# Fitting a minibinder to a Ner DNA-binding domain

How can a binder cover exposed hydrophobic side chains while satisfying the charged and polar groups among them? That is the problem at this site on the Ner winged helix-turn-helix DNA-binding domain-containing protein from Neisseriaceae, which a 92-residue minibinder meets with its second and third helices. All structures and binding effects here are predictions, and experiments might disagree.

Target: MNSEKIYQELNKRGYNASIIAEAINVLPQSVAVVIRTGKGSKRIATAISAAMDKKLEDVFPFYREKANKKAHTQQRATSLKEKISRLEAA

Starting binder: SKEEIIRLLRRKKEKMKRLREELLREIGDEEDRRILNNIIDDALESIEYMIEFVLEEGDEETLEIFRDAVEGMDSSVRRKMARIRRRKRARQ

Structure prediction before any mutation:
Amino acid sequence: MNSEKIYQELNKRGYNASIIAEAINVLPQSVAVVIRTGKGSKRIATAISAAMDKKLEDVFPFYREKANKKAHTQQRATSLKEKISRLEAA
Amino acid sequence: SKEEIIRLLRRKKEKMKRLREELLREIGDEEDRRILNNIIDDALESIEYMIEFVLEEGDEETLEIFRDAVEGMDSSVRRKMARIRRRKRARQ
Repeated sequence: MNSEKIYQELNKRGYNASIIAEAINVLPQSVAVVIRTGKGSKRIATAISAAMDKKLEDVFPFYREKANKKAHTQQRATSLKEKISRLEAA
Repeated sequence: SKEEIIRLLRRKKEKMKRLREELLREIGDEEDRRILNNIIDDALESIEYMIEFVLEEGDEETLEIFRDAVEGMDSSVRRKMARIRRRKRARQ
């Protein structure tokens, strides 16, 4: 989701970067950077998404990609553990 | 320019680290020290993502937004910590 639409949805609901920063005790500049870049602290991105009544990964695709990469790494590690176990048992 | 903004962001990153050390010398309350560290850690992470964004893309509008954001960070940290410390003194 682009930054302009994020600001529009927040403003429609009576939120802004300062209000979010106050709620979770961070700098408003840090909130603005997450909105602009689509990346940053998961805590901040979660708060922005909650303020928009949306899922984190729907507002910030970066976190969907990160979750997918983690799942892939875990799947490959499990596969490798199986191969290692088979060799050690032989 | 891109190089100029990256130098500014790196300099601000170091300045935020120094600000943390300065304020930790003045703040004894353990909860306040934790709040400061969290604020600074979030700010440092933000600066790192700003640098990454400038290196990968970095249109002129975005560079100006980043310049404005880091310009005010020092005073924002000081104001937030001063407000938190005032509330605690009042609640003694």

Every replacement is made in the parent, the best binder so far.

## Design 1

Problem: Methionine 50 rests on target Val33, and threonine 62 hydrogen-bonds to target Arg36. Does changing methionine 50 to isoleucine and threonine 62 to aspartate destabilize the complex?

Solution: No, predicted stability is similar. Ile50 keeps its contact and Asp62 forms a salt bridge with the arginine, so both plausibly fill the old roles.

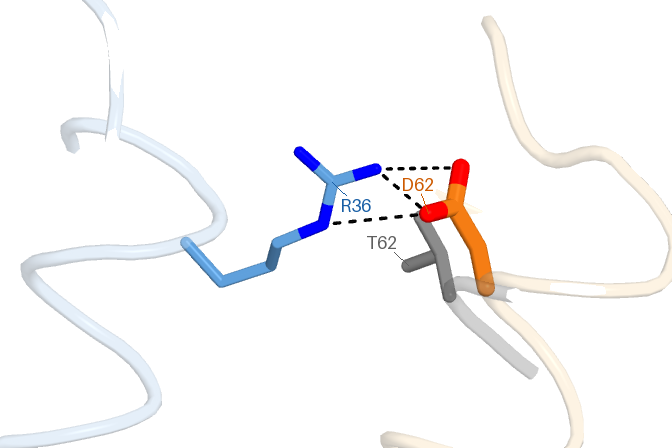
Threonine 62 to aspartate beside target Arg36, with the old side chain gray, the new orange and target residues blue. These views use one predicted model apiece and draw its polar contacts as dashes; the text counts only contacts that most of the models share.

## Design 2

Problem: Methionine 73 lies against target Leu27 and Gln29. Which binds more tightly, the parent or the methionine 73 to glycine variant?

Solution: The parent, by a wide predicted margin. Gly73 has no lasting contact, and the binder sits differently. Glycine probably removes important packing and may loosen helix 3.

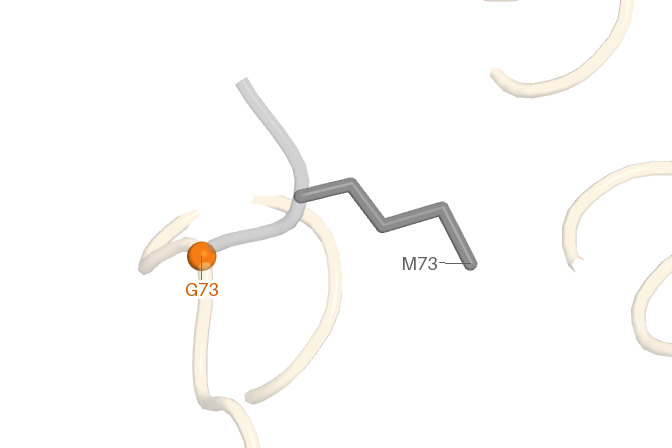
Methionine 73 to glycine, with the parent overlaid on the new pose.

## Design 3

Problem: Isoleucine 35 grazes target Asn25, and glutamate 61 pairs with target Arg36. Does changing isoleucine 35 to valine and glutamate 61 to alanine make a poorer binder?

Solution: No, the two are modelled as equivalent. Both contacts disappear, but the arginine still has binder Asp59, which may make a second salt bridge dispensable.

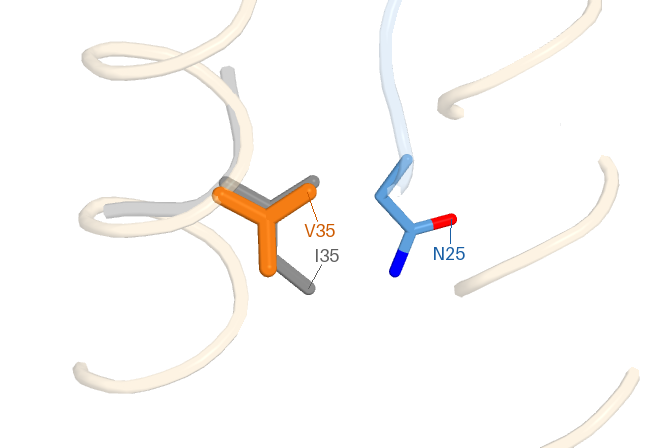
Isoleucine 35 to valine near target Asn25.

## Design 4

Problem: Isoleucine 35, in helix 2, only brushes target Asn25. Is the isoleucine 35 to threonine variant a stronger binder?

Solution: No, it is expected to bind about as well. Like valine, threonine makes no persistent contact, suggesting this position contributes little.

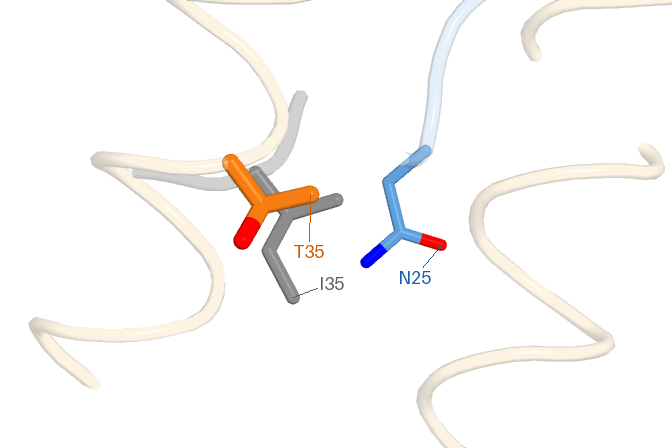
Isoleucine 35 to threonine near target Asn25.

## Design 5

Problem: Threonine 62 both touches and hydrogen-bonds to target Arg36. True or false: threonine 62 to tryptophan boosts affinity?

Solution: False; predicted affinity falls. Trp62 leans on the arginine without the hydrogen bond, and binder Ala69 leaves target Gln29. Design 1 tolerates that same Ala69 loss, so bulk or the missing oxygen partner is the likelier cause.

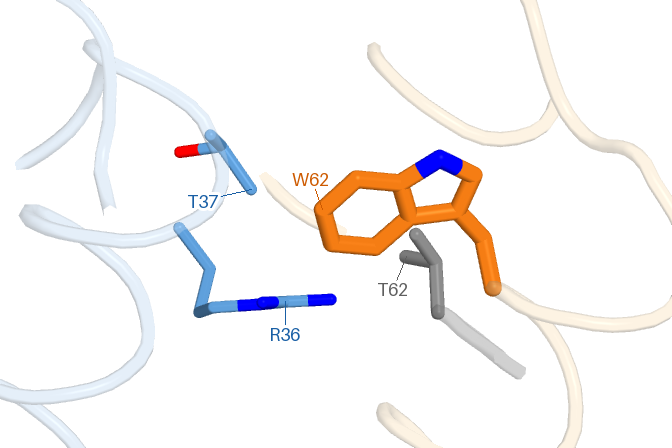
Threonine 62 to tryptophan beside target Arg36 and Thr37.

## Design 6

Problem: Methionine 73 covers target Leu27 and Gln29, and serine 76 hydrogen-bonds to that glutamine. Does binding improve on changing methionine 73 to leucine and serine 76 to leucine?

Solution: No, computed binding declines sharply. Leu73 holds only target Leu27, while Leu76 skims both residues. Lost packing and hydrogen bonding around the glutamine may explain it, though neither replacement can be blamed alone.

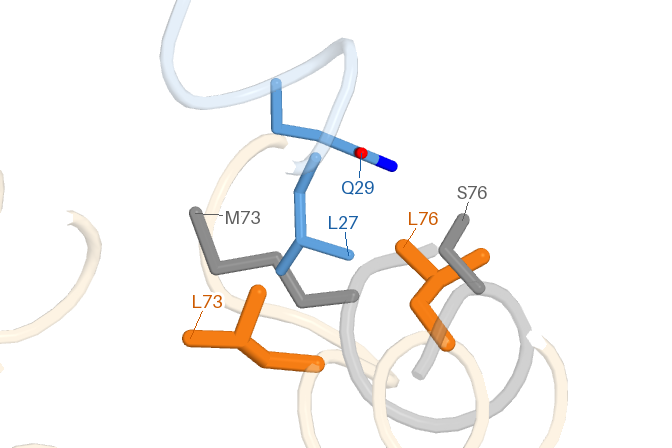
Methionine 73 and serine 76 to leucine, with target Leu27 and Gln29.

## Design 7

Problem: Asparagine 38 just reaches target Arg43, and phenylalanine 53 rests on target Thr37. Does changing asparagine 38 to glutamate and phenylalanine 53 to lysine make association less stable?

Solution: No, modelled stability hardly changes. Glu38 gains a salt bridge to the arginine, and Lys53 keeps the threonine contact. The new charge pair may only repay the cost of shedding water.

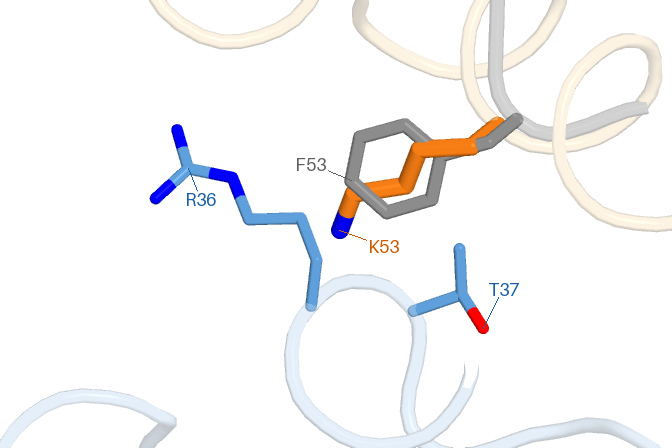
Phenylalanine 53 to lysine beside target Arg36 and Thr37.

## Design 8

Problem: Aspartate 42 forms a salt bridge with target Arg43, and alanine 69 touches target Gln29. After changing aspartate 42 to tryptophan and alanine 69 to serine, which binds more tightly, variant or parent?

Solution: The parent is predicted to. Trp42 contacts target Val26, Ser41 and Arg43 without the charge pair, while Ser69 grazes target Gln29 and Val33. Either the lost acid or the looser packing at 69 could be responsible.

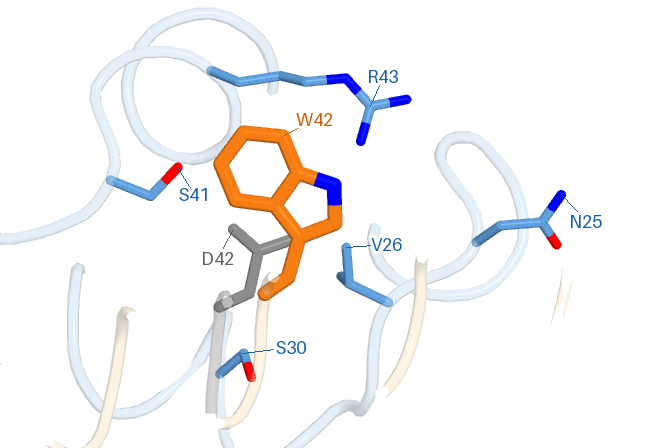
Aspartate 42 to tryptophan among target Val26, Ser41 and Arg43.

## Design 9

Problem: Tyrosine 49 lies over target loop residues Lys39 and Gly40, and glycine 72 scarcely meets target Gln29. Does changing tyrosine 49 to valine and glycine 72 to serine make a poorer binder?

Solution: No, it is predicted to bind better, and becomes the parent. Val49 sits against target Thr37 and Lys39, while Ser72 hydrogen-bonds to the glutamine, with backbone participation. The gain may reflect those bonds, valine's fit, or both.

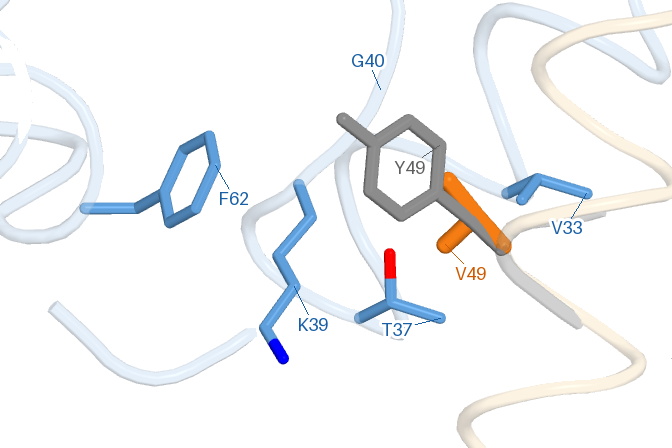
Tyrosine 49 to valine among target Val33, Thr37, Lys39 and Gly40.

## Design 10

Problem: Valine 49 contacts target Thr37 and Lys39, and methionine 73 contacts target Leu27 and Gln29. Does changing valine 49 to glutamate and methionine 73 to histidine give a stronger binder?

Solution: No, predicted binding is far weaker. No reliable bound arrangement emerges, so contacts cannot be assigned. Making two packing positions polar is a plausible cause.

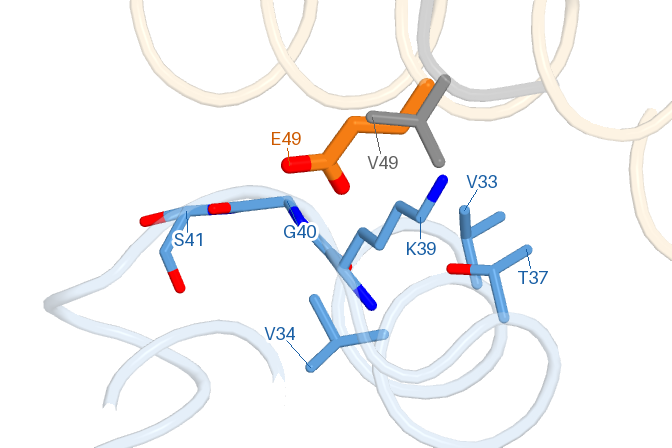
Valine 49 to glutamate, overlaid on the parent's pose near target Val33, Thr37 and Lys39.

## Design 11

Problem: Alanine 43 lightly touches target Leu27 and Ser30. True or false: alanine 43 to glutamate raises affinity?

Solution: False; computed affinity drops steeply. Glu43 meets the leucine and hydrogen-bonds to the serine, but binder Ile39 loses target Leu27, and binder Ser46 loses its bond to target Ser30 and its packing against Val33. The larger side chain seems to displace its neighbours.

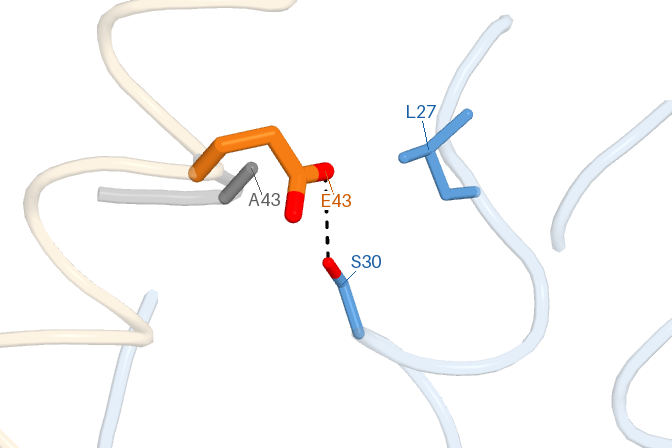
Alanine 43 to glutamate beside target Leu27 and Ser30.

## Design 12

Problem: Serine 72 hydrogen-bonds to target Gln29, and valine 77 touches target Leu27. Does changing serine 72 to threonine and valine 77 to serine improve binding?

Solution: No, predicted binding is on a par. Thr72 retains one hydrogen bond to the glutamine, and Ser77 only brushes the leucine. Either hydroxyl side chain apparently serves at 72, and packing at 77 seems secondary.

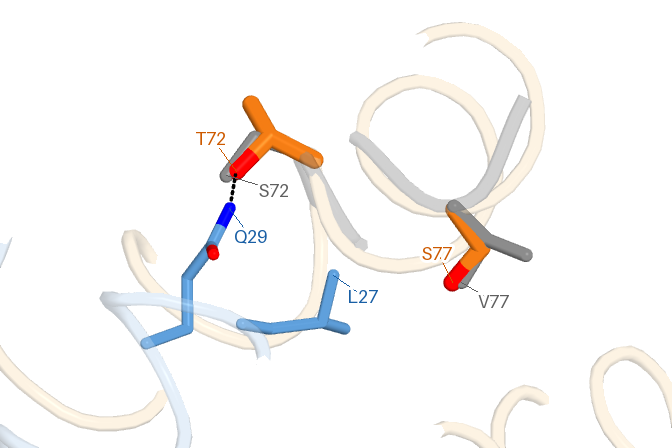
Serine 72 to threonine and valine 77 to serine, with target Leu27 and Gln29.

## Design 13

Problem: Aspartate 42 now hydrogen-bonds to target Ser41, pairs with Arg43 and touches Ile44. Does aspartate 42 to glutamate destabilize the association?

Solution: No, the modelled association becomes more stable, and this is the new parent. Glu42 gives up the salt bridge and isoleucine contact, but keeps target Ser41 and reaches Val26. Binder Ile35 and Asn38 engage target Asn25, and binder Val49 meets target Val33. The extra methylene probably lets helix 2 settle better.

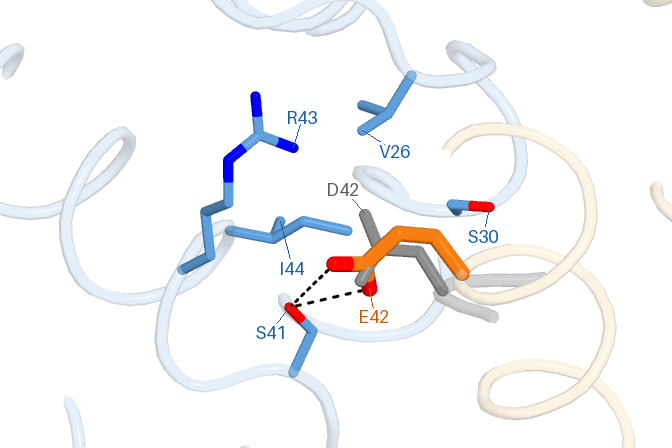
Aspartate 42 to glutamate among target Val26, Ser41, Arg43 and Ile44.

## Design 14

Problem: Asparagine 38 hydrogen-bonds to the backbone of target Asn25, and glutamate 57 grazes target Lys39. After changing asparagine 38 to glutamine and glutamate 57 to asparagine, does variant or parent bind more tightly?

Solution: Neither; the predictions look equivalent. Gln38 adds hydrogen bonds to target Arg43 and the Ile24 backbone, while Asn57 has no stable contact. The contacts do not explain why the extra bonds bring no gain.

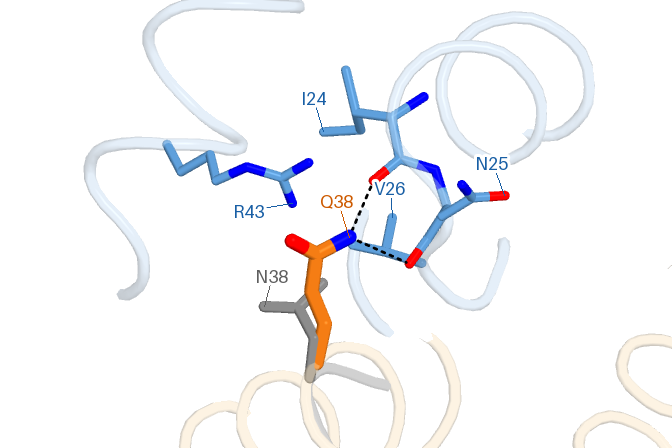
Asparagine 38 to glutamine beside target Ile24, Asn25 and Arg43.

## Design 15

Problem: Glutamate 42 spans target Val26 and Ser41. Is the glutamate 42 to glycine variant a poorer binder?

Solution: Yes, it is predicted to be poorer. Gly42 merely skims target Ser30, and binder Asn38 and Lys80 lose contacts with target Asn25. Missing interactions and a more flexible helix may both contribute.

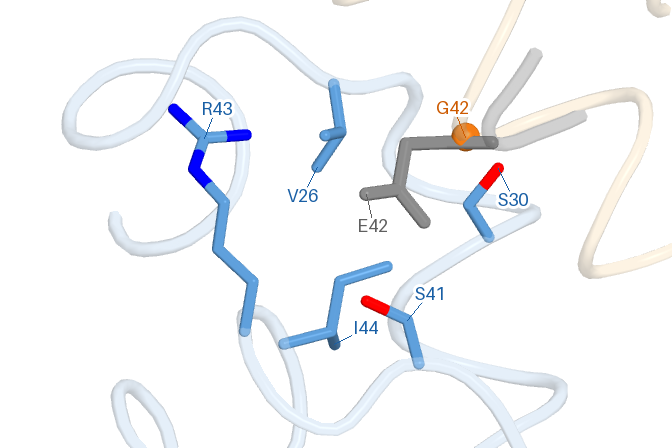
Glutamate 42 to glycine among target Val26, Ser30 and Ser41.

## Design 16

Problem: Serine 46 nestles against target Ser30 and Val33, hydrogen-bonding to the former. Is the serine 46 to asparagine variant a stronger binder?

Solution: No, it is expected to be weaker. Asn46 keeps those contacts and adds a bond to that serine's backbone, but binder Asn38 loses its bond to target Asn25, and binder Val49 leaves target Val33. The larger amide may wedge helix 2 outward.

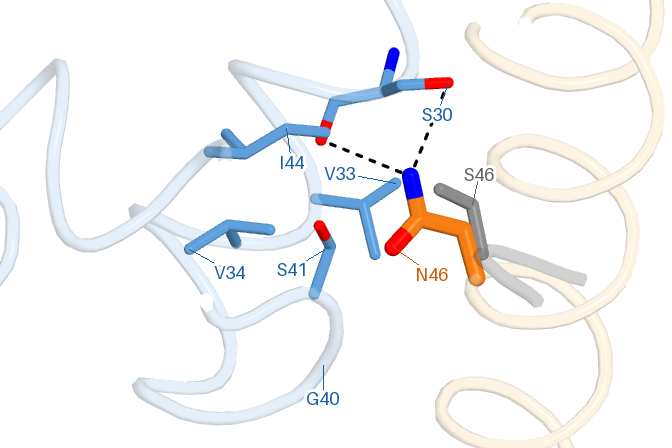
Serine 46 to asparagine beside target Ser30 and Val33.

## Design 17

Problem: Phenylalanine 53 rests on target Thr37. True or false: phenylalanine 53 to alanine boosts affinity?

Solution: False; predicted affinity stays level. Ala53 hardly reaches the threonine. Since lysine is also tolerated in design 7, the ring appears dispensable.

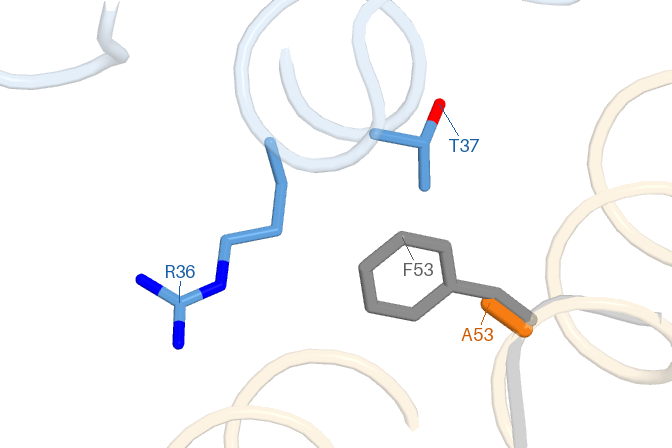
Phenylalanine 53 to alanine beside target Arg36 and Thr37.

## What this target wants

Design 13 is the best overall, with a confidently modelled interface and far better predicted binding than the start. It carries tyrosine 49 to valine, glycine 72 to serine and aspartate 42 to glutamate.

Final binder: SKEEIIRLLRRKKEKMKRLREELLREIGDEEDRRILNNIIDEALESIEVMIEFVLEEGDEETLEIFRDAVESMDSSVRRKMARIRRRKRARQ

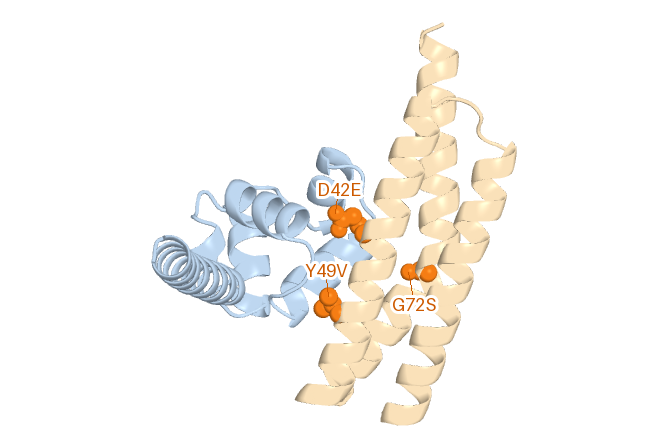
The final complex, with the target pale blue, the binder pale orange and the changed side chains as orange spheres.

On binder helix 2, the predictions favor glutamate at 42, reaching target Val26 and Ser41, and small residues at 43 and 46, facing target Ser30. Valine at 49, against target Val33 and Thr37, is favored jointly with a hydroxyl at 72 for target Gln29.

On helix 3, they also favor methionine at 73 over target Leu27 and Gln29, probably serine at 76, and a small oxygen-bearing residue at 62 for target Arg36. Binder Lys80, Arg83 and Arg87 pair with target Glu22, though their importance is untested. Binder positions 35, 38, 50, 53, 57, 61 and 77 tolerate the replacements tried.

The predictions argue against bulk at 43, 46 or 62 and glycine at 42 or 73. They also disfavor a new hydrogen bond that comes at the expense of neighbouring packing.